The binder covered a largely helical surface of a DMP19 family protein from Fusobacterium. Tryptophan, tyrosine and leucine side chains lay there among acidic and amide groups, with a few loops completing the site. The binder was a miniprotein of 81 residues that met this surface with its first and fourth helices and several stretches of loop.

Target sequence: MEVTEDLWWKTFEKYGEKFAEAKPNYDNLDEKTQEIGVLFQYELDIYNGGFLQAFCNWGYNSYLLEIKALEKIGANNSKRILEECYSVIVKLENDDRLKELWDIPKYLTVEDEEKLNSLDEEYWEDEDNIMEKMYNFYIK

Starting binder sequence: MPDDRPHISLMELMILDEEERKRVLRELYEQVQAYLADPDPDNAPRFPLNPNGKLPLTEEMVDMTNEEFAAVIREQMARRR

This is the structural model for those sequences.
């Protein structure tokens, strides 16, 4: 069965809503809901504004959950790309200038931004077919 | 300056009632315009849409109904895939 975008939204949208409503206390959700929820949120944010949008909206712990969830569903190319994205910003992790996560773009160089843009474009090619992998892992 | 909800995500915008979403997006749009007029790191927008980028916030998006806004987000995702 082909997993369409419409089927994906109808199947998983409520998990994304539960994840957003639980913010910042995701531990109250069961593991499946946390995994589907973060995968859904990252898809929304990455396709809207790239890795920076996803990371700045959801933070480091959500990033770790995303990486774990991508590995679980077998989306290893997507996982690699996001790990490379994080490697660009990790130098700011303990930077005292960061009062909030959305300060991160202020302190990136032009080279950093170009690298992140290139990685976002690679992610958007969706070699893993994340919607299909999510459906096969959690539904089938 | 931190608050209880320092960063509203795209999903959180989509589930707000329509009038509140329009107010939040109007604030974001104005912050983006102020930043473009005077690009100072201290003026950088604090909202969930990347102003330098990939799917910039337009004034038309501010005034959309909830149904129209959700459709734009879904279409933007579909176009990139």
């Amino acid at each position: 069965m082909e997993v369409t975008e419409d089927l994906w939204w109808k199947t998983f949208e409520k998990y994304g809503e539960k994840f957003a409503e639980a913010k910042p206390n995701y531990d109250n959700l069961d593991e499946k809901t946390q995994e589907i929820g973060v995968l859904f949120q990252y898809e929304l944010d990455i396709y809207n504004g790239g890795f920076l949008q996803a990371f700045c909206n959801w933070g480091y712990n959500s990033y770790l959950l995303e990486i774990k969830a991508l590995e679980k569903i077998g989306a290893n190319n997507s996982k690699r790309i996001l790990e490379e994205c994080y490697s660009v910003i990790v130098k700011l992790e303990n930077d005292d200038r960061l009062k909030e996560l959305w300060d991160i773009p202020k302190y990136l160089t032009v080279e950093d931004e170009e690298k992140l843009n290139s990685l976002d474009e690679e992610y958007w090619e969706d070699e893993d077919n994340i919607m299909e992998k999510m459906y096969n892992f959690y539904i089938k | 300056m931190p608050d209880d909800r320092p960063h509203i995500s795209l999903m959180e915008l989509m589930i707000l009632d329509e009038e509140e979403r329009k107010r939040v997006l109007r604030e974001l749009y104005e912050q983006v315009q102020a930043y473009l007029a005077d690009p100072d790191p201290d003026n950088a927008p604090r909202f969930p849409l990347n102003p330098n980028g990939k799917l910039p916030l337009t004034e038309e998006m501010v005034d959309m109904t909830n149904e129209e806004f959700a459709a734009v987000i879904r279409e933007q995702m579909a176009r990139r895939r």

All structures and binding outcomes described here were computed, not measured. Each step made one or two substitutions in the current lead, meaning the best binder so far.

The first step was R74→A, in the binder's fourth helix, where the arginine formed a salt bridge with target D6 and lay against target W9. The variant came out behind in the prediction and was dropped. It could not be placed reliably on the target, so its contacts were unknown, but alanine offers neither the charge nor the reach that those interactions presumably needed.

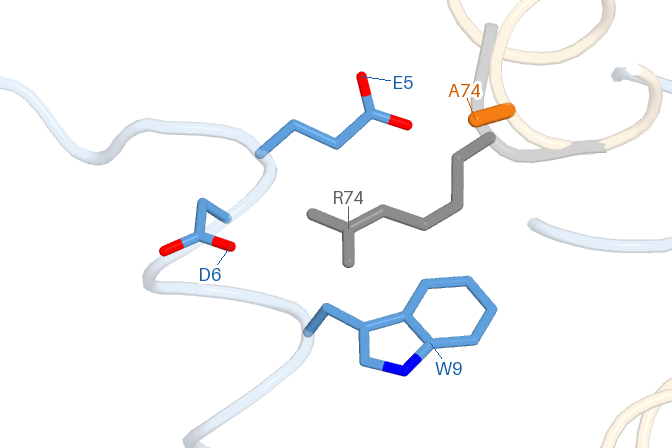
R74→A beside target E5, D6 and W9, with the old side chain in gray, the new one in orange and target residues in blue. Only one of the repeated predictions is pictured each time, with dashes for its possible hydrogen bonds; the text follows the consensus of the predictions, so the two can differ.

Next, P41→Y replaced a loop proline that only grazed target K106. Predicted affinity stayed about the same, and the starting design remained the current lead. Tyrosine also just brushed K106, suggesting a position too peripheral to matter much. Binder M1 picked up contacts with target F55, I89 and E93, to no evident benefit.

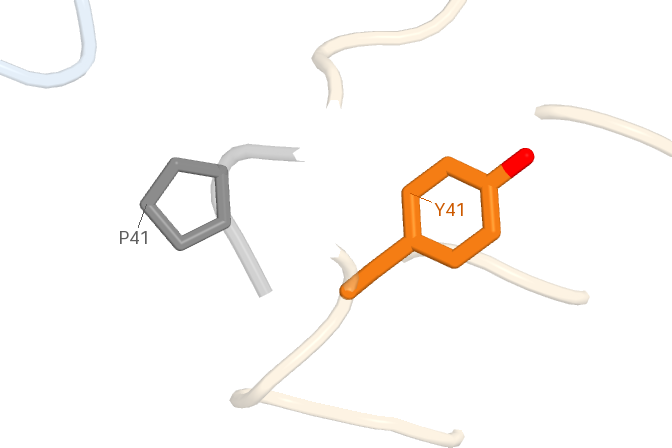
P41→Y, with the old binder laid onto the new pose and no target residue near enough to be drawn.

In the first helix, L10→I altered a leucine that rested on target L44 and N48. The modelled interaction got stronger, and this variant became the current lead. Isoleucine kept both contacts while its backbone formed a hydrogen bond to target D45. Farther away, binder Q76 gained packing and a hydrogen bond with target N48, although binder R81 lost its hydrogen bond to target Y47. Isoleucine branches closer to the backbone than leucine does, which may have seated the helix more favorably.

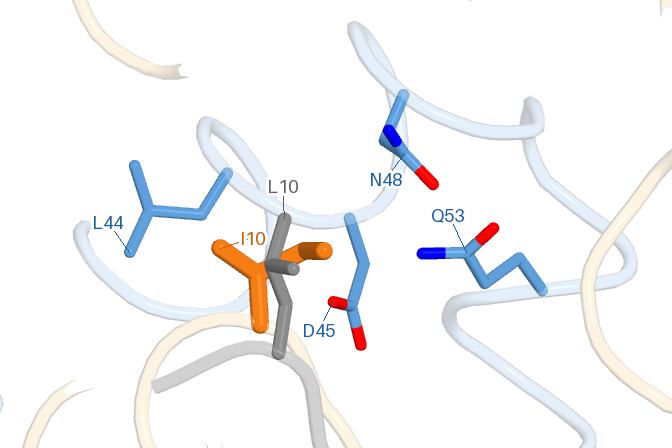
L10→I among target L44, D45, N48 and Q53.

The following step paired I15→N with R80→F. Binder I15, in the first helix, lay against target E17, A20 and E21, while binder R80, in the fourth, touched target Y47 and W124 and hydrogen-bonded to the Y47 backbone. The pair was expected to reduce affinity and was not kept. Asparagine scarcely reached E17, and phenylalanine retained the aromatic neighbors but could not supply the hydrogen bond. Either loss might have been responsible.

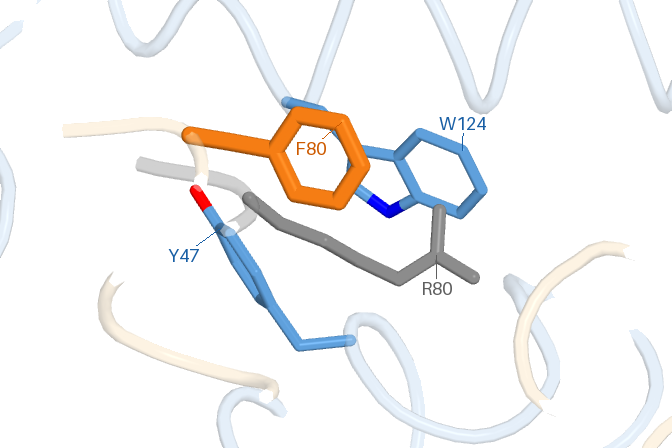
R80→F next to target Y47 and W124.

M11→A shortened a first-helix methionine nestled among target G16, E17, A20, F40, Q41 and L44. This design fell far behind the current lead in the prediction, and no dependable bound arrangement emerged. Methionine is long, flexible and nonpolar, well suited to filling a recess between helices, and a lone methyl group probably left that space empty.

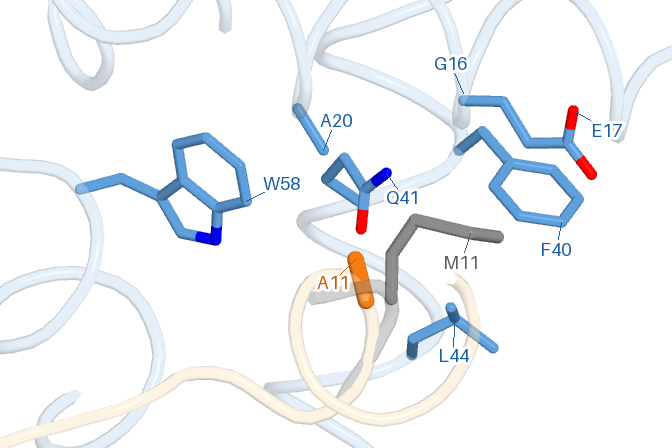
M11→A with target G16, E17, A20, F40, Q41, L44 and W58.

Just before that helix, S9→P changed a loop serine in contact with target N57 and W58. The modelled interaction became much weaker, so serine stayed. The complex was too uncertain for new contacts to be read. Serine often caps the start of a helix, whereas proline lacks both its hydroxyl and its backbone NH, so the substitution may have disturbed the local structure.

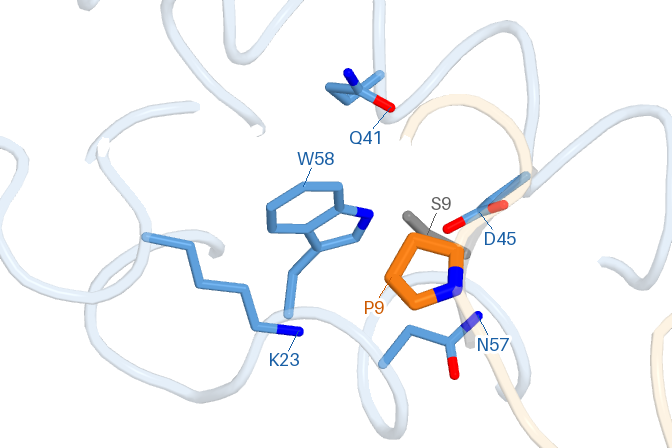
S9→P near target K23, Q41, D45, N57 and W58.

I15→N was then combined with R80→W, again altering the isoleucine on target E17, A20 and E21 and the arginine on target Y47 and W124. The prediction put this pair behind the current lead. Tryptophan lay against Y47 alone, asparagine hardly met E17, and binder M11 lost touch with target G16 and A20. The shared asparagine was a plausible cause of both setbacks, but both pairs also removed the arginine, so the effects could not be separated.

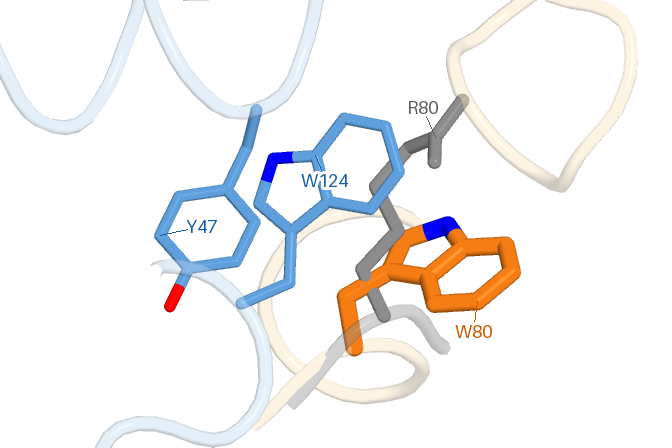
R80→W next to target Y47 and W124.

Q76→N took one methylene out of a fourth-helix glutamine that hydrogen-bonded to target N48 and the backbone of target Y47, and also leaned on N48. The substitution was expected to reduce affinity and was set aside. Asparagine held the bond to N48 but lost the packing and the bond to Y47. The amide apparently needed the longer arm, and new contacts from binder P48 and N50 did not compensate.

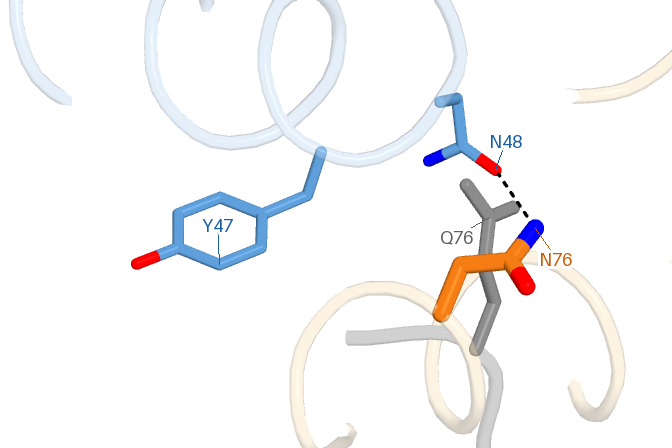
Q76→N facing target Y47 and N48.

At the same position, Q76→A removed the amide that engaged target Y47 and N48 altogether. The modelled interaction weakened relative to the current lead, and glutamine was retained. Alanine made no lasting contact, and binder R80 and R81 came away from target W124 and M131, respectively. Together, the two variants suggested that glutamine helped hold this end of the helix in place.

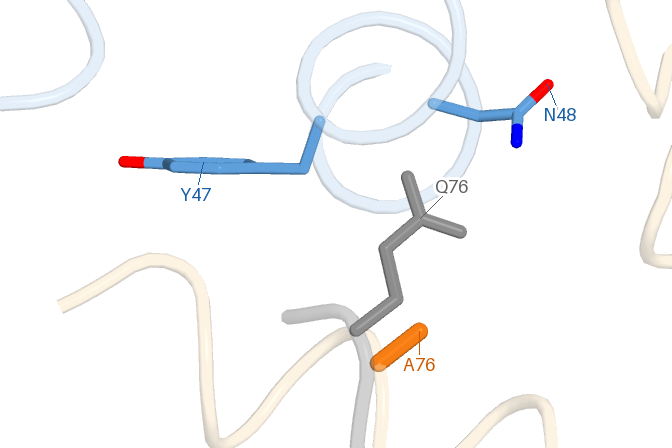
Q76→A facing target Y47 and N48.

With I8→Q, a polar side chain replaced a loop isoleucine that only skimmed target N57. The prediction was essentially unchanged, and the substitution was not adopted. Glutamine made the same glancing contact, so this side chain probably contributed little. Elsewhere, binder F47 met target W102, while binder D42 lost its salt bridge to target K106.

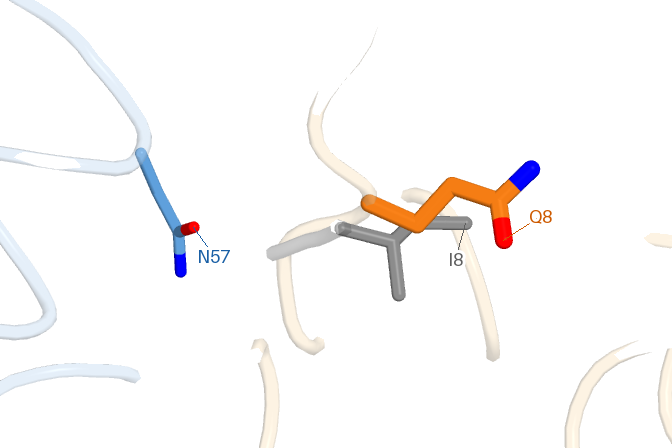
I8→Q beside target N57.

Another step joined R46→Y to A78→R. The binder's loop arginine paired with target E100 and lay on target W102, while its fourth-helix alanine barely reached target E5. The variant came out about level in the prediction, leaving the current lead in place. Tyrosine kept the W102 contact without the salt bridge, and the new arginine formed a salt bridge with E5. A loss and a gain may have cancelled, or neither may have mattered much.

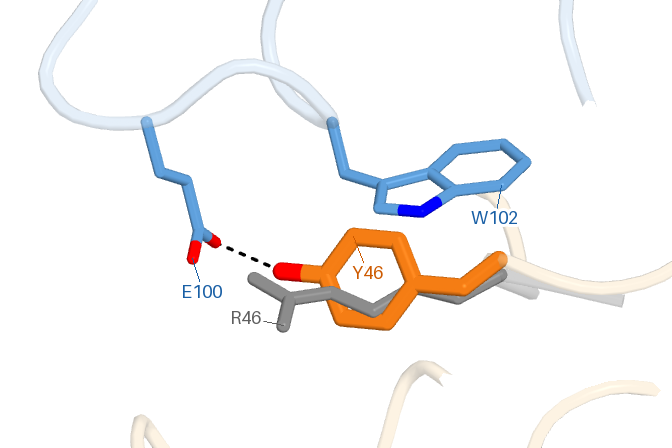
R46→Y alongside target E100 and W102.

G53→R and P56→L changed two loop residues that had no persistent contact with the target. Together they were expected to enhance affinity, and both entered the current lead. Arginine settled against target N48 and W124, whereas leucine only brushed N48. Binder H7 gained a hydrogen bond to target W102, and binder Q76 lost its bond to N48. The arginine's packing was a plausible explanation, but replacing a glycine and a proline could also have reshaped the loop, and neither substitution was tried alone.

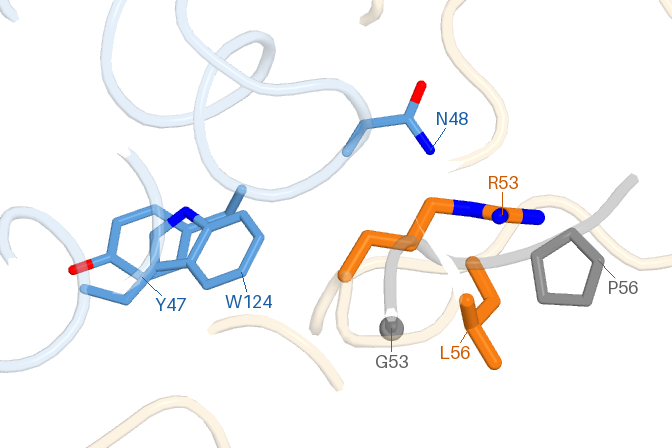
G53→R and P56→L near target Y47, N48 and W124.

Back in the fourth helix, M77→Q replaced a methionine lodged against target W9, E43, L44 and Y47. The modelled interaction got weaker, and methionine was kept. Of those neighbors, glutamine touched only Y47. The two side chains are similar in length, so the likely problem was polarity: an amide is costly to strip of water and gains little among aromatic rings and leucine.

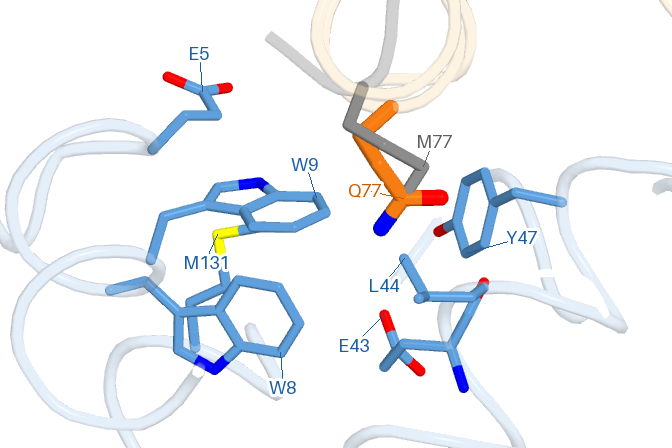
M77→Q amid target residues including W9, E43, L44 and Y47.

A44→M and P48→A came next, both in the binder's long loop. The alanine had no stable target contact, while the proline sat against target G49, L52, Q53 and W102. This pair came out ahead in the prediction and was carried forward. Methionine reached target P105 and K106. The new alanine gave up L52 and W102, but its backbone hydrogen-bonded to Q53, and binder N50 gained a hydrogen bond to target D120. Added packing, a backbone freed from the proline ring, or both could have helped.

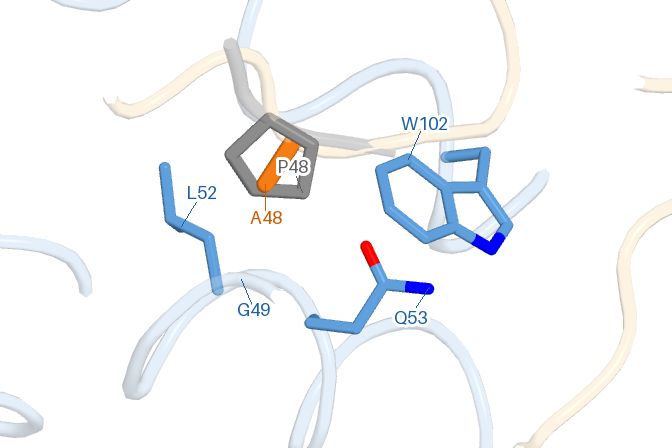
P48→A with target G49, L52, Q53 and W102.

A48→G then trimmed the newly installed alanine, which touched target G49 and Q53 and bonded to Q53 through its backbone. The modelled interaction strengthened, making this the current lead. Glycine kept only the hydrogen bond. Meanwhile binder D42 regained its salt bridge to target K106 and binder N50 met target N117, though binder M44 and F47 lost some packing. The position seemed to work through its backbone, with glycine's flexibility perhaps letting the loop settle better.

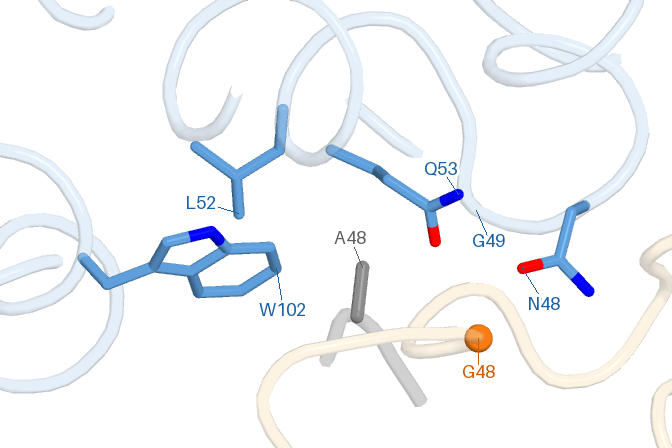
A48→G with target N48, G49, L52, Q53 and W102.

M44→E and A78→F altered the loop methionine resting on target P105 and the fourth-helix alanine now resting on target E5. The combination was expected to reduce affinity sharply and was discarded. Glutamate landed near target E113, bringing like charges together. Phenylalanine spread across target E5, W8, W9 and M131, but binder I73 lost contact with W9, and the salt bridges from binder D42 and R74 to target K106 and E13 disappeared. Charge repulsion was a likely contributor, although the bulky ring might also have displaced its neighbors.

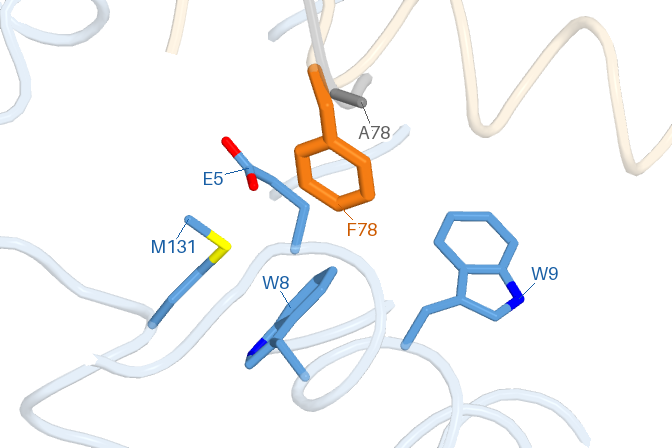
A78→F among target E5, W8, W9 and M131.

The best design overall was the one reached with A48→G, and it came out far ahead of the start in the prediction, with a confidently modelled interface. Relative to the starting binder, it carried L10→I, A44→M, P48→G, G53→R and P56→L.

Final binder sequence: MPDDRPHISIMELMILDEEERKRVLRELYEQVQAYLADPDPDNMPRFGLNPNRKLLLTEEMVDMTNEEFAAVIREQMARRR

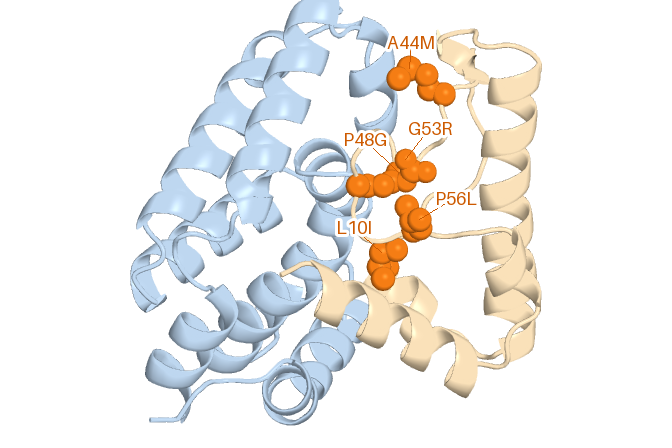
The whole final complex, with the target in pale blue, the binder in pale orange and side chains that differ from the start as orange spheres.

Taken together, the predictions favored nonpolar anchors on both contacting helices: binder M11 in the recess around target F40 and L44, and binder M77 against target W9 and Y47. They preferred isoleucine to leucine at binder position 10 and serine to proline at 9. Long polar side chains also fared best at binder R74, near the target's acidic groups, and Q76, near target Y47 and N48. Binder I15 and R80 appeared worth keeping, though they were only changed together.

In the binder's long loop, the predictions favored glycine at 48, with its backbone bonded to target Q53. On the evidence of paired substitutions, they also favored methionine at 44, against target P105, and arginine at 53, against target N48, accompanied by leucine at 56. Binder positions 8 and 41 seemed tolerant of the changes tried. The choices to avoid, as modelled, were shrinking an anchor or making it polar, placing proline just before the first helix, and combining an acid near target E113 with a bulky ring at binder position 78.